# Shaping an antibody Fv against a DUF2783 protein

The target is a DUF2783 domain-containing protein from Pseudomonadota, and the sequence used may be a single domain of it.

Target sequence: MTDLRRTRNLDDPDIAYEALIAAHDGLSAEESAAFNARLILTLVNHIGDIDVLRQAIAVAALRGDAP

The binder is an antibody Fv, numbered sequentially along VH and VL rather than by an antibody scheme.

Starting design: VH: QVQLVQSGAEVKKPGSSVKVSCKASGGSANILPISWVRQAPGQGLEWMGWILAPFDSANYAQKFQGRVIITADESSNTAYMELNSLKSEDTAVYYCAKPPPPEGGNPFQQPTLAFGIWGQGTMVTVSS VL: DIVLTQTPLSLPVSLGDQASISCRSSQSVVHSNGKTYLHWYLQKPGQSPKLLIYKVSNRASGVPDRFSGSGSGTDFTLKISRVEAEDLGVYFCSQYIGRFPYTFGAGTKLELK

This is the structural model for those sequences.
Amino acid sequence: MTDLRRTRNLDDPDIAYEALIAAHDGLSAEESAAFNARLILTLVNHIGDIDVLRQAIAVAALRGDAP
Amino acid sequence: QVQLVQSGAEVKKPGSSVKVSCKASGGSANILPISWVRQAPGQGLEWMGWILAPFDSANYAQKFQGRVIITADESSNTAYMELNSLKSEDTAVYYCAKPPPPEGGNPFQQPTLAFGIWGQGTMVTVSS
Amino acid sequence: DIVLTQTPLSLPVSLGDQASISCRSSQSVVHSNGKTYLHWYLQKPGQSPKLLIYKVSNRASGVPDRFSGSGSGTDFTLKISRVEAEDLGVYFCSQYIGRFPYTFGAGTKLELK
């Protein structure tokens, strides 16, 4: 896995989205941020590829700010 | 103060297609789902579909399945709705809409699953 | 699909009247997470819809306290304690129970007598 997959890669993306919403239910903003940090690191370890991580960081950094 | 700004009004012939854009602006207006809702003149609101942009995943109301394509470009904070094979019954105002901004800026803490932010609407007129 | 039935379809009022609008769903609109995603919108003439009440009874930001929502299960009500001119327009209820489609009621037009 040398390249980040940016096209649809989940069979049921809506289920994943709702699971994340449910996991944050009842958390404070600070607890939710900590939850996300742990979740990101858990997923990064599963991916196991630093080049994919770097690409994902570049995507995340551009998404709110630039075309 | 997130805003949704839509492309301008269009006049189309039956059988053609239209593509309406919806640009989110005002800082933290990213990654949240965008829905498309239409309103024929003098009629109620009709949900057409939505997109979860980070997953490249769209879902459509069955009435529009096969005719509507909803896409998004996260780098420009812009969603698109394309409606194909236009008929006179498709004459309507087309809105994009999204949940209100979550408290604290975390998109997964959307407490309402409601349309708190609406675009200004795009009139699409289908006539021969 | 979940059908939302609004009554009345037209509600003529005088300014200062109390108004009450009903929304009934064809089945329970309680999400699997235990919350009820039944919302109310106001659309004034020539404008986009505006969220008034979310999750049955919570007022959206900037909505006056003369608006209140209530209900459970399949029966929901929006009340306006004293109608003002700025309250005139069409009211829609909506639901999302965790599966598509997201649906709206047909609307209730609040208008002057």

The target's site runs from a loop containing Arg6 and Arg8, along a helix bearing Asp14, Tyr17, Glu18 and Ile21, through a loop at Asp25 to a helix carrying Ser32. Every structure and outcome here comes from computational prediction, with nothing measured in an assay.

Each variant is compared with the baseline, the best design so far. Binder residues carry a VH or VL label, and unlabelled three-letter residues belong to the target.

## VH L113F

What happens when this CDR-H3 leucine becomes aromatic? The result is a predicted gain, and the variant becomes the baseline. VH Leu113 has no lasting contact with the target, whereas phenylalanine rests against Ile21. The larger side chain probably bridges a gap to that nonpolar surface.

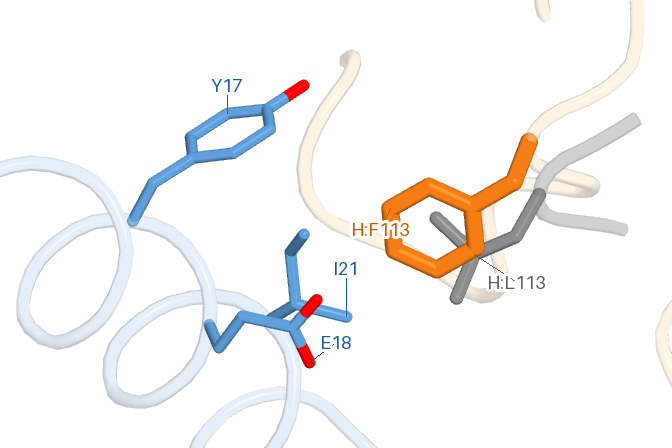
VH L113F beside Tyr17, Glu18 and Ile21, with the old side chain gray, the new one orange and target residues blue. In every panel, a dashed line is a polar contact in that particular model; some don't hold up in repeat predictions, and the text doesn't count them.

## VH S57T/Q109E

How do a methyl group in CDR-H2 and a charge in CDR-H3 fare together? They bring a large predicted loss. In the baseline, VH Ser57 touches Pro13, and VH Gln109 hydrogen-bonds to the backbone of Leu27 and Ser28. Glutamate cannot donate such bonds, which may matter, but the variant cannot be placed reliably enough to tell.

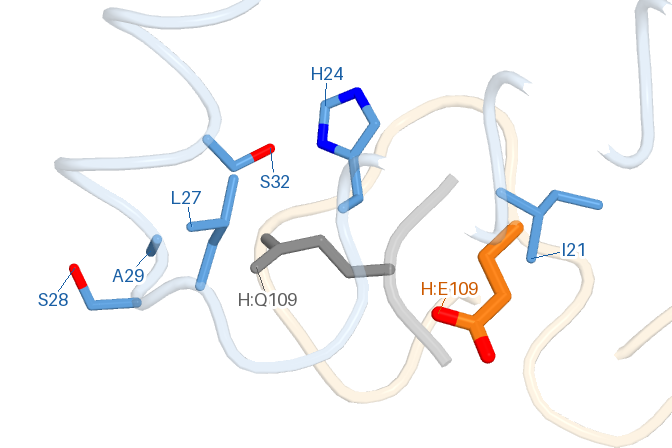
VH Q109E near Leu27, Ser28 and Ser32, with the variant overlaid on the earlier design's pose.

## VH F55Y/D56E

What follows from slightly enlarging two CDR-H2 neighbors? The predicted loss is large. VH Phe55 lies against Leu10, Pro13 and Ala16, but tyrosine moves to Arg6 and forms a backbone hydrogen bond with Arg8. Glutamate loses the hold that VH Asp56 has on Thr7 and Arg8, and the framework's VH Glu74 loses its salt bridge to Arg6. The loop seems sensitive to even conservative changes.

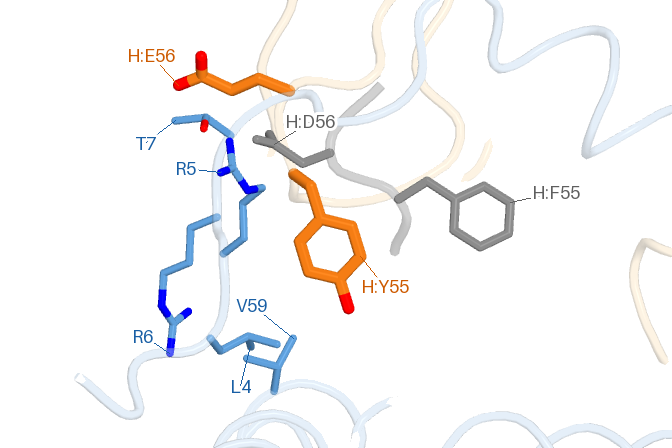
VH F55Y/D56E near Arg5, Arg6 and Thr7, with the old binder overlaid on the new pose.

## VH N59T/VL F100H

How does threonine in CDR-H2 combine with histidine in CDR-L3? The pair yields a predicted gain and is carried forward. VH Thr59 keeps the asparagine's hydrogen bond to Asp14, while VL His100 replaces simple ring contact with a hydrogen bond to the same residue. VH Trp50 now bonds to Asp14 too, and VH Leu32 reaches Tyr17. Surrounding the carboxylate with donors plausibly helps, though neither change can be credited alone.

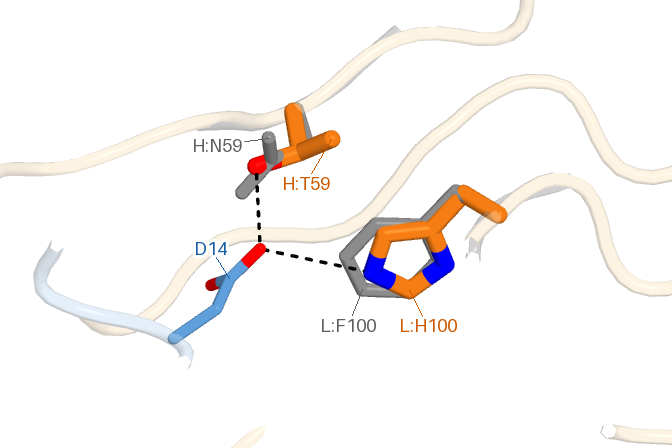
VH N59T and VL F100H around Asp14.

## VH D56G/F108L

What if side chains shrink in both CDR-H2 and CDR-H3? A predicted loss follows. Glycine only grazes the target's loop, giving up the hydrogen bond from VH Asp56 to the Arg8 backbone. Leucine retains the contacts of VH Phe108 with Tyr17, Leu20 and His24. The missing bond is a plausible cause, although leucine also offers less surface.

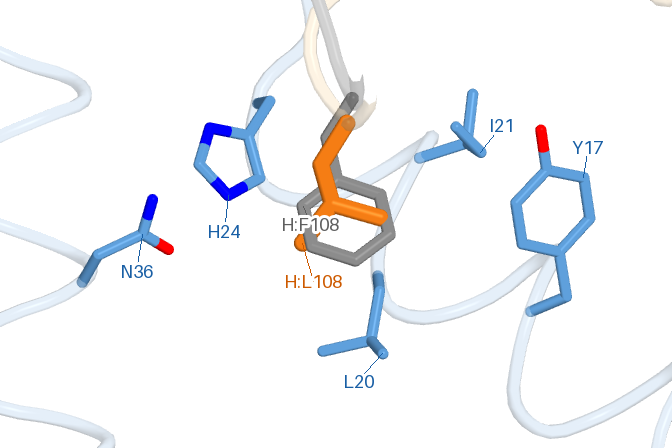
VH F108L beside Tyr17, Leu20, Ile21 and His24.

## VH D56N/VL Y96L

How does the design respond to an amide in CDR-H2 and leucine in CDR-L3? It suffers a large predicted loss. VH Asn56 drops the contacts with Thr7 and Arg8, and leucine cannot reproduce the hydrogen bond from VL Tyr96 to Glu18. A new salt bridge between VL Arg99 and Asp12 apparently does not compensate.

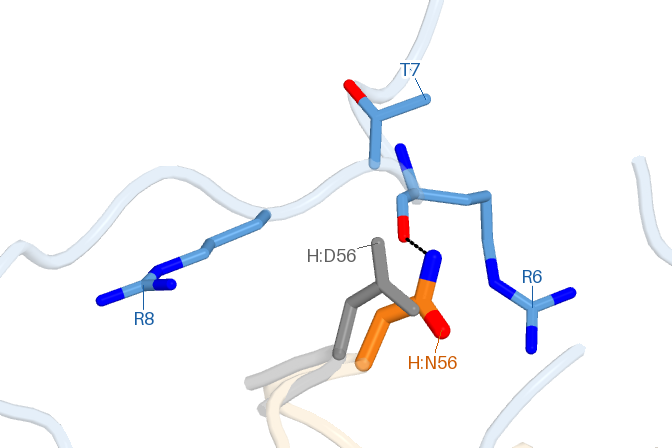
VH D56N near Arg6, Thr7 and Arg8.

## VH D56S/F113W

What comes of a smaller polar residue in CDR-H2 and a bigger ring in CDR-H3? This gives a large predicted loss. VH Ser56 bonds to the backbone of Arg6 instead of Arg8. VH Phe113 touches both Glu18 and Ile21 in the baseline, but tryptophan keeps only Glu18. A bigger ring evidently need not cover more of the target, though either change could be responsible.

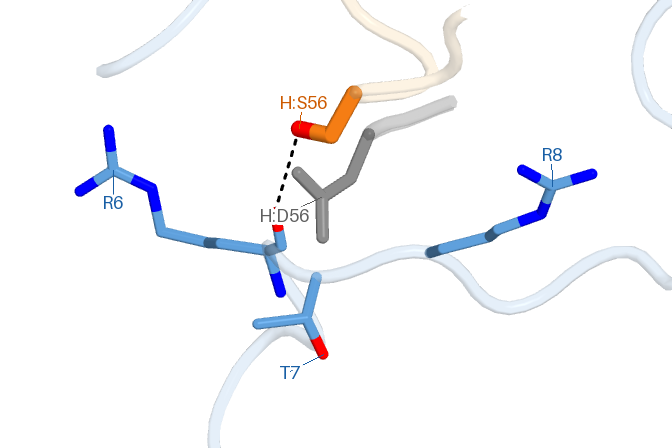
VH D56S near Arg6, Thr7 and Arg8.

## VH P111N/VL H100F

What happens when a CDR-H3 proline becomes asparagine and CDR-L3 regains its phenylalanine? The baseline advances with a predicted gain, taking both changes. VH Pro111 rests on Ile21, whereas asparagine hydrogen-bonds to Asp25. VL Phe100 gives up the histidine's bond to Asp14 but still touches it, so that bond appears dispensable. The new donor for Asp25 may be the benefit, but it is not tested alone.

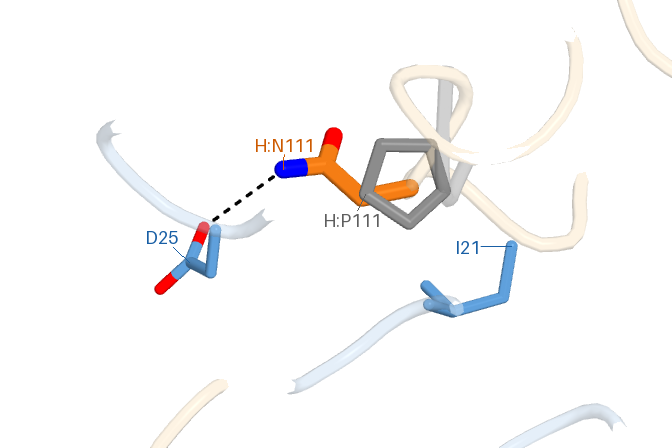
VH P111N beside Ile21 and Asp25.

## VL K35R/Y96H

How do arginine in CDR-L1 and histidine in CDR-L3 perform? The outcome is a large predicted loss. The baseline pairs VL Lys35 with Asp25 and VL Tyr96 with Glu18. Both replacements could in principle engage an acid, but their reach and shape differ. No dependable pose emerges to show what goes missing.

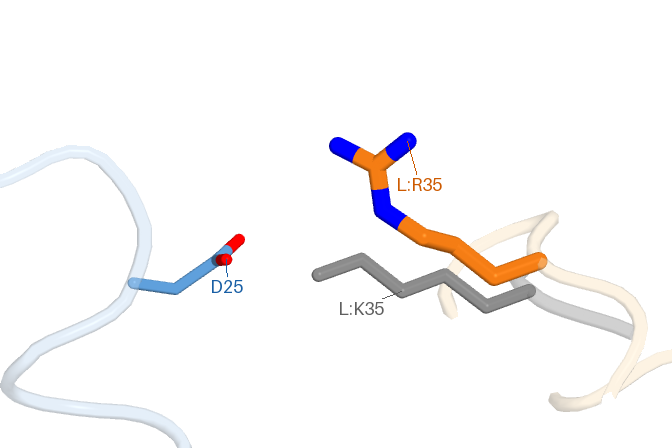
VL K35R near Asp25, with the variant overlaid on the earlier design's pose.

## VH P33L/N106D

What about leucine in CDR-H1 with an acid in CDR-H3? Together they cause a large predicted loss. VH Leu33 touches Tyr17 as proline does, and VH Asp106 keeps the hydrogen bond to Ser32 while adding one to Asn36. However, VH Leu32 and VH Trp50 lose Tyr17, and the salt bridge to Arg6 disappears. Removing proline may disturb the arrangement around Tyr17, outweighing the added bond.

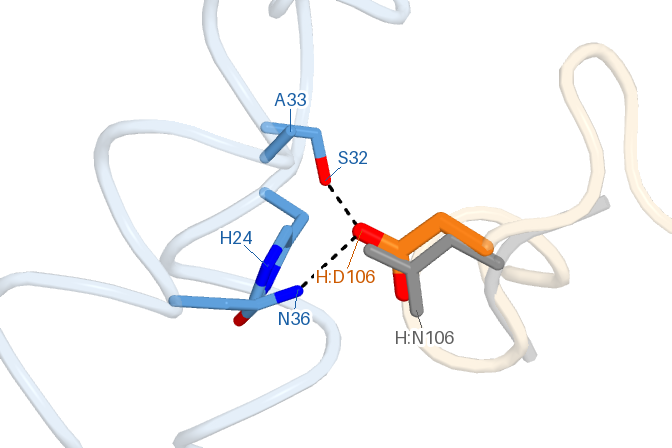
VH N106D near His24, Ser32 and Asn36.

## VL F100Y

What does one added hydroxyl do in CDR-L3? It produces a predicted loss. Tyrosine touches Asp14 as phenylalanine does, without bonding to it. Meanwhile VH Trp50 loses its hydrogen bond to Asp14, VH Leu32 leaves Tyr17 and VH Leu52 leaves Pro13. The longer side chain may nudge its neighbors out of place.

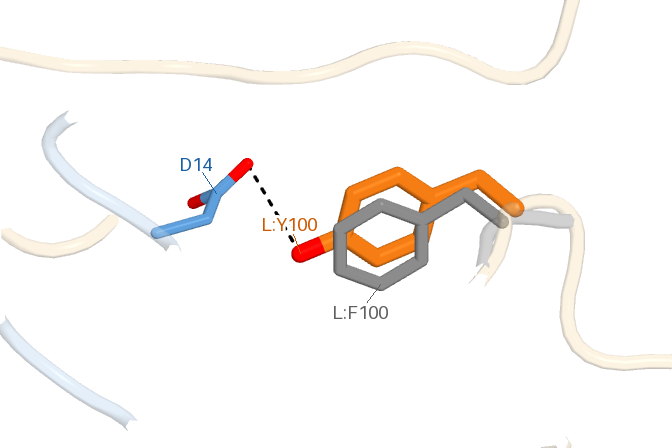
VL F100Y beside Asp14.

## VH W50E/F113K

What if aromatic residues in CDR-H2 and CDR-H3 become charged? The variant shows a predicted loss. VH Trp50 bonds to Asp14 and lies against Tyr17, whereas glutamate sets a negative charge beside Asp14, which should repel it. VH Lys113 forms a salt bridge with Glu18 but abandons Ile21, as does VH Phe108. The new ion pair seems insufficient to cover these costs.

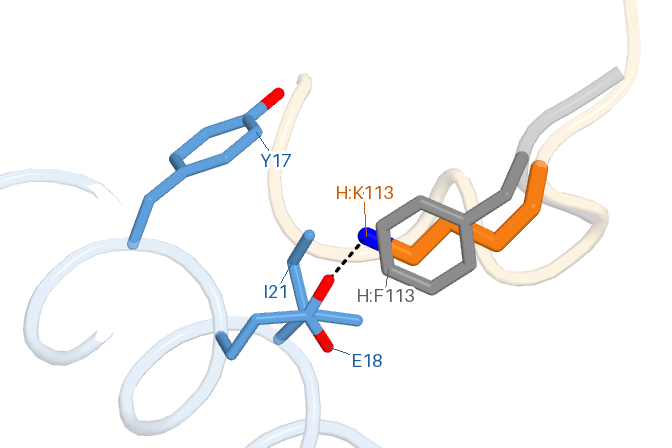
VH F113K near Tyr17, Glu18 and Ile21.

## VH S57G/F108Y

How does glycine in CDR-H2 go with tyrosine in CDR-H3? A large predicted loss results. VH Gly57 loses Pro13 and merely brushes Arg8. VH Phe108 spans Tyr17, Leu20, Ile21 and His24, but tyrosine retains only His24, perhaps because its hydroxyl suits this largely nonpolar patch poorly. VH Phe55 also slips from Leu10 toward Arg6 and Thr7, so both loops are affected.

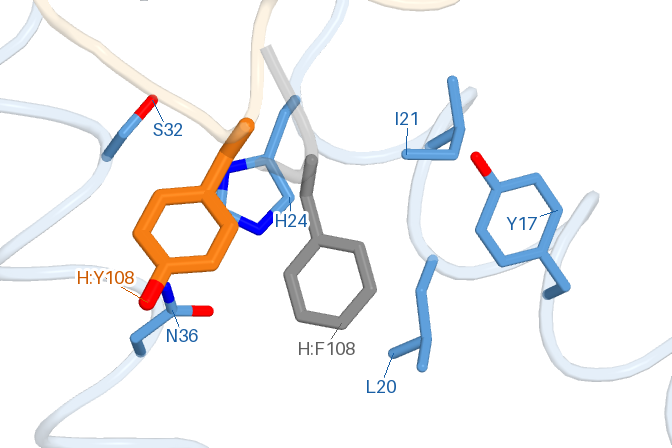
VH F108Y near Tyr17, Leu20, Ile21 and His24.

## VH F55K

What does lysine do in place of this CDR-H2 ring? On its own, it brings a large predicted loss. VH Phe55 nestles among Leu10, Pro13, Ala16 and Tyr17, where a charge would probably be costly to bury. That explanation rests on the baseline, since the variant's placement is too uncertain to read.

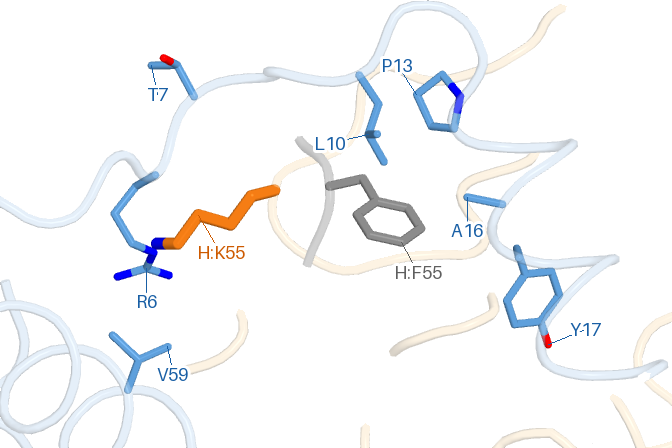
VH F55K near Leu10, Pro13, Ala16 and Tyr17, with the variant overlaid on the earlier design's pose.

## VH F55L/VL Y96R

And leucine at that position, joined by arginine in CDR-L3? Here too the predicted loss is large, with no trustworthy pose. Leucine is nonpolar but lacks the broad ring of VH Phe55, while arginine replaces the tyrosine that meets Glu18. Shape may matter as much as polarity or charge, though the two effects cannot be separated.

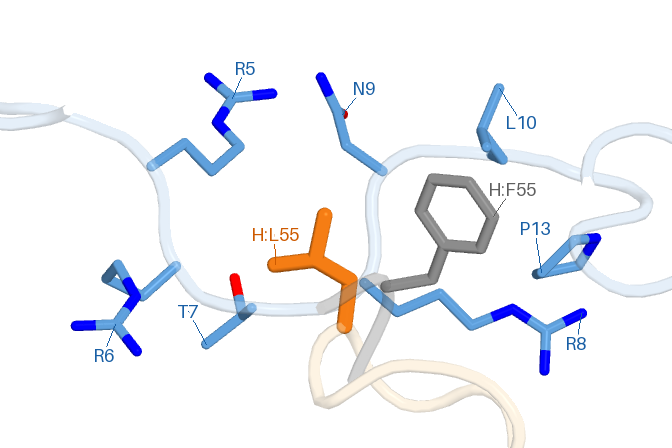
VH F55L near Arg8, Leu10 and Pro13, with the variant overlaid on the earlier design's pose.

## VH T59N/F113K

What happens when CDR-H2 regains its asparagine alongside lysine in CDR-H3? The pair incurs a large predicted loss. VH Lys113 again trades Ile21 for a salt bridge with Glu18. VH Asn59 still bonds to Asp14, but VH Trp50 loses that residue and VH Leu32 loses Tyr17. These contacts first appeared in the variant that introduced threonine, hinting that it helps position its neighbors.

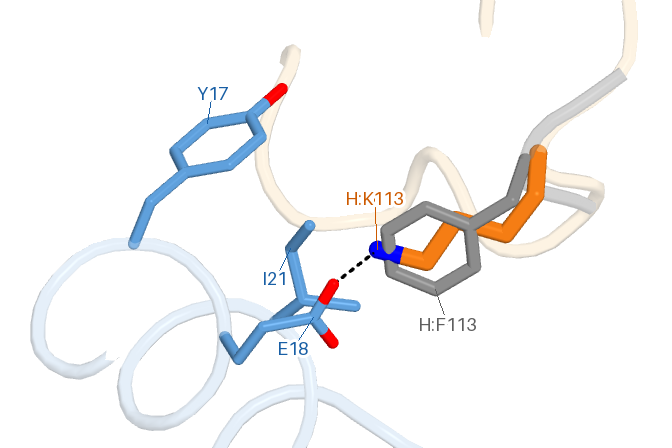
VH F113K beside Tyr17, Glu18 and Ile21.

## VL K35R/Y96F

How does arginine in CDR-L1 fare with phenylalanine in CDR-L3? The answer is a large predicted loss. VL Arg35 keeps the salt bridge to Asp25 and adds a bond to its backbone, while VL Phe96 touches Glu18 without the hydroxyl needed to bond to it. The binder shifts, and VH Phe108 loses Tyr17 and Leu20. Extra contact at Asp25 apparently cannot offset that rearrangement.

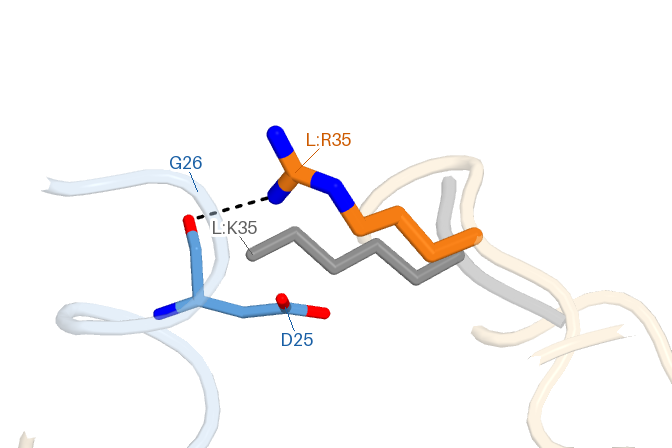
VL K35R near Asp25 and Gly26, with the old binder overlaid on the new pose.

## VH W50F

What does a smaller aromatic ring do at this CDR-H2 position? This single change leads to a large predicted loss. Phenylalanine touches Pro13, Asp14 and Tyr17, but lacks the indole NH that bonds to Asp14. VH Leu52 also loses Asp14, and VH Phe55 slides away from Leu10. Tryptophan probably supplies both a donor and the bulk that keeps the loop seated.

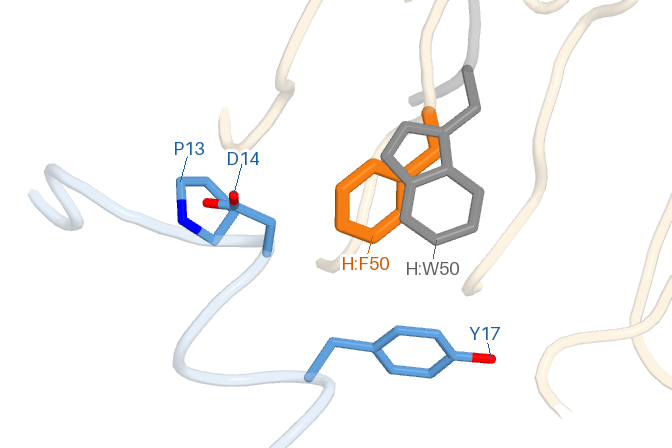
VH W50F beside Pro13, Asp14 and Tyr17.

## What this target wants from a binder

The best design carries VH N59T/P111N/L113F, with VL back at its starting sequence. It shows a large predicted gain over the start, and its interface is modelled with confidence.

Final design: VH: QVQLVQSGAEVKKPGSSVKVSCKASGGSANILPISWVRQAPGQGLEWMGWILAPFDSATYAQKFQGRVIITADESSNTAYMELNSLKSEDTAVYYCAKPPPPEGGNPFQQNTFAFGIWGQGTMVTVSS VL: DIVLTQTPLSLPVSLGDQASISCRSSQSVVHSNGKTYLHWYLQKPGQSPKLLIYKVSNRASGVPDRFSGSGSGTDFTLKISRVEAEDLGVYFCSQYIGRFPYTFGAGTKLELK

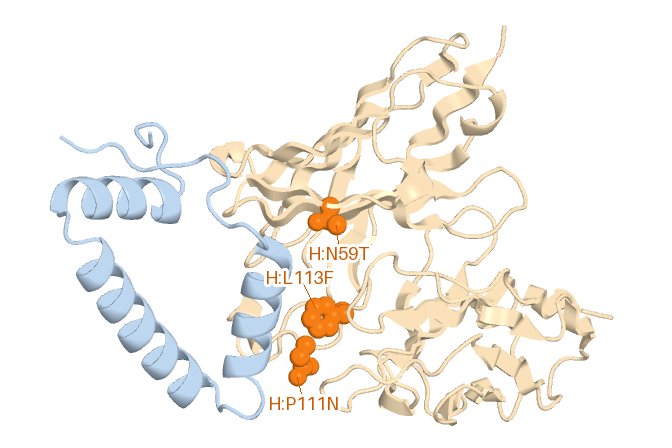
The whole final complex, with the target pale blue, the binder pale orange and side chains that differ from the start as orange spheres.

The predictions favor aromatic cover for the target's nonpolar surface: VH Phe55 at Leu10, Pro13 and Ala16, VH Phe108 across Tyr17 to His24, and VH Phe113 at Ile21. VH Leu32, VH Pro33 and VH Leu52 complete the surroundings of Tyr17.

They also favor well-placed donors for the target's acids. VH Trp50 and VH Thr59 serve Asp14, with VL Phe100 alongside. VL Tyr96 and VL His31 meet Glu18, and VH Asn111 and VL Lys35 meet Asp25. At the edges, VH Asp56 and VH Glu74 hold the loop around Arg6 and Arg8, while the amides of VH Asn106 and VH Gln109 reach Ser32 and the Leu27 backbone.

The clearest changes to avoid, each a predicted loss by itself, are lysine at VH 55, phenylalanine at VH 50 and tyrosine at VL 100. Every variant replacing VH Asp56, VH Phe108 or VL Tyr96 also loses, though always with a second change. Across these predictions, an added hydrogen bond or salt bridge tends not to pay when the packing around Tyr17 and Ile21 gives way.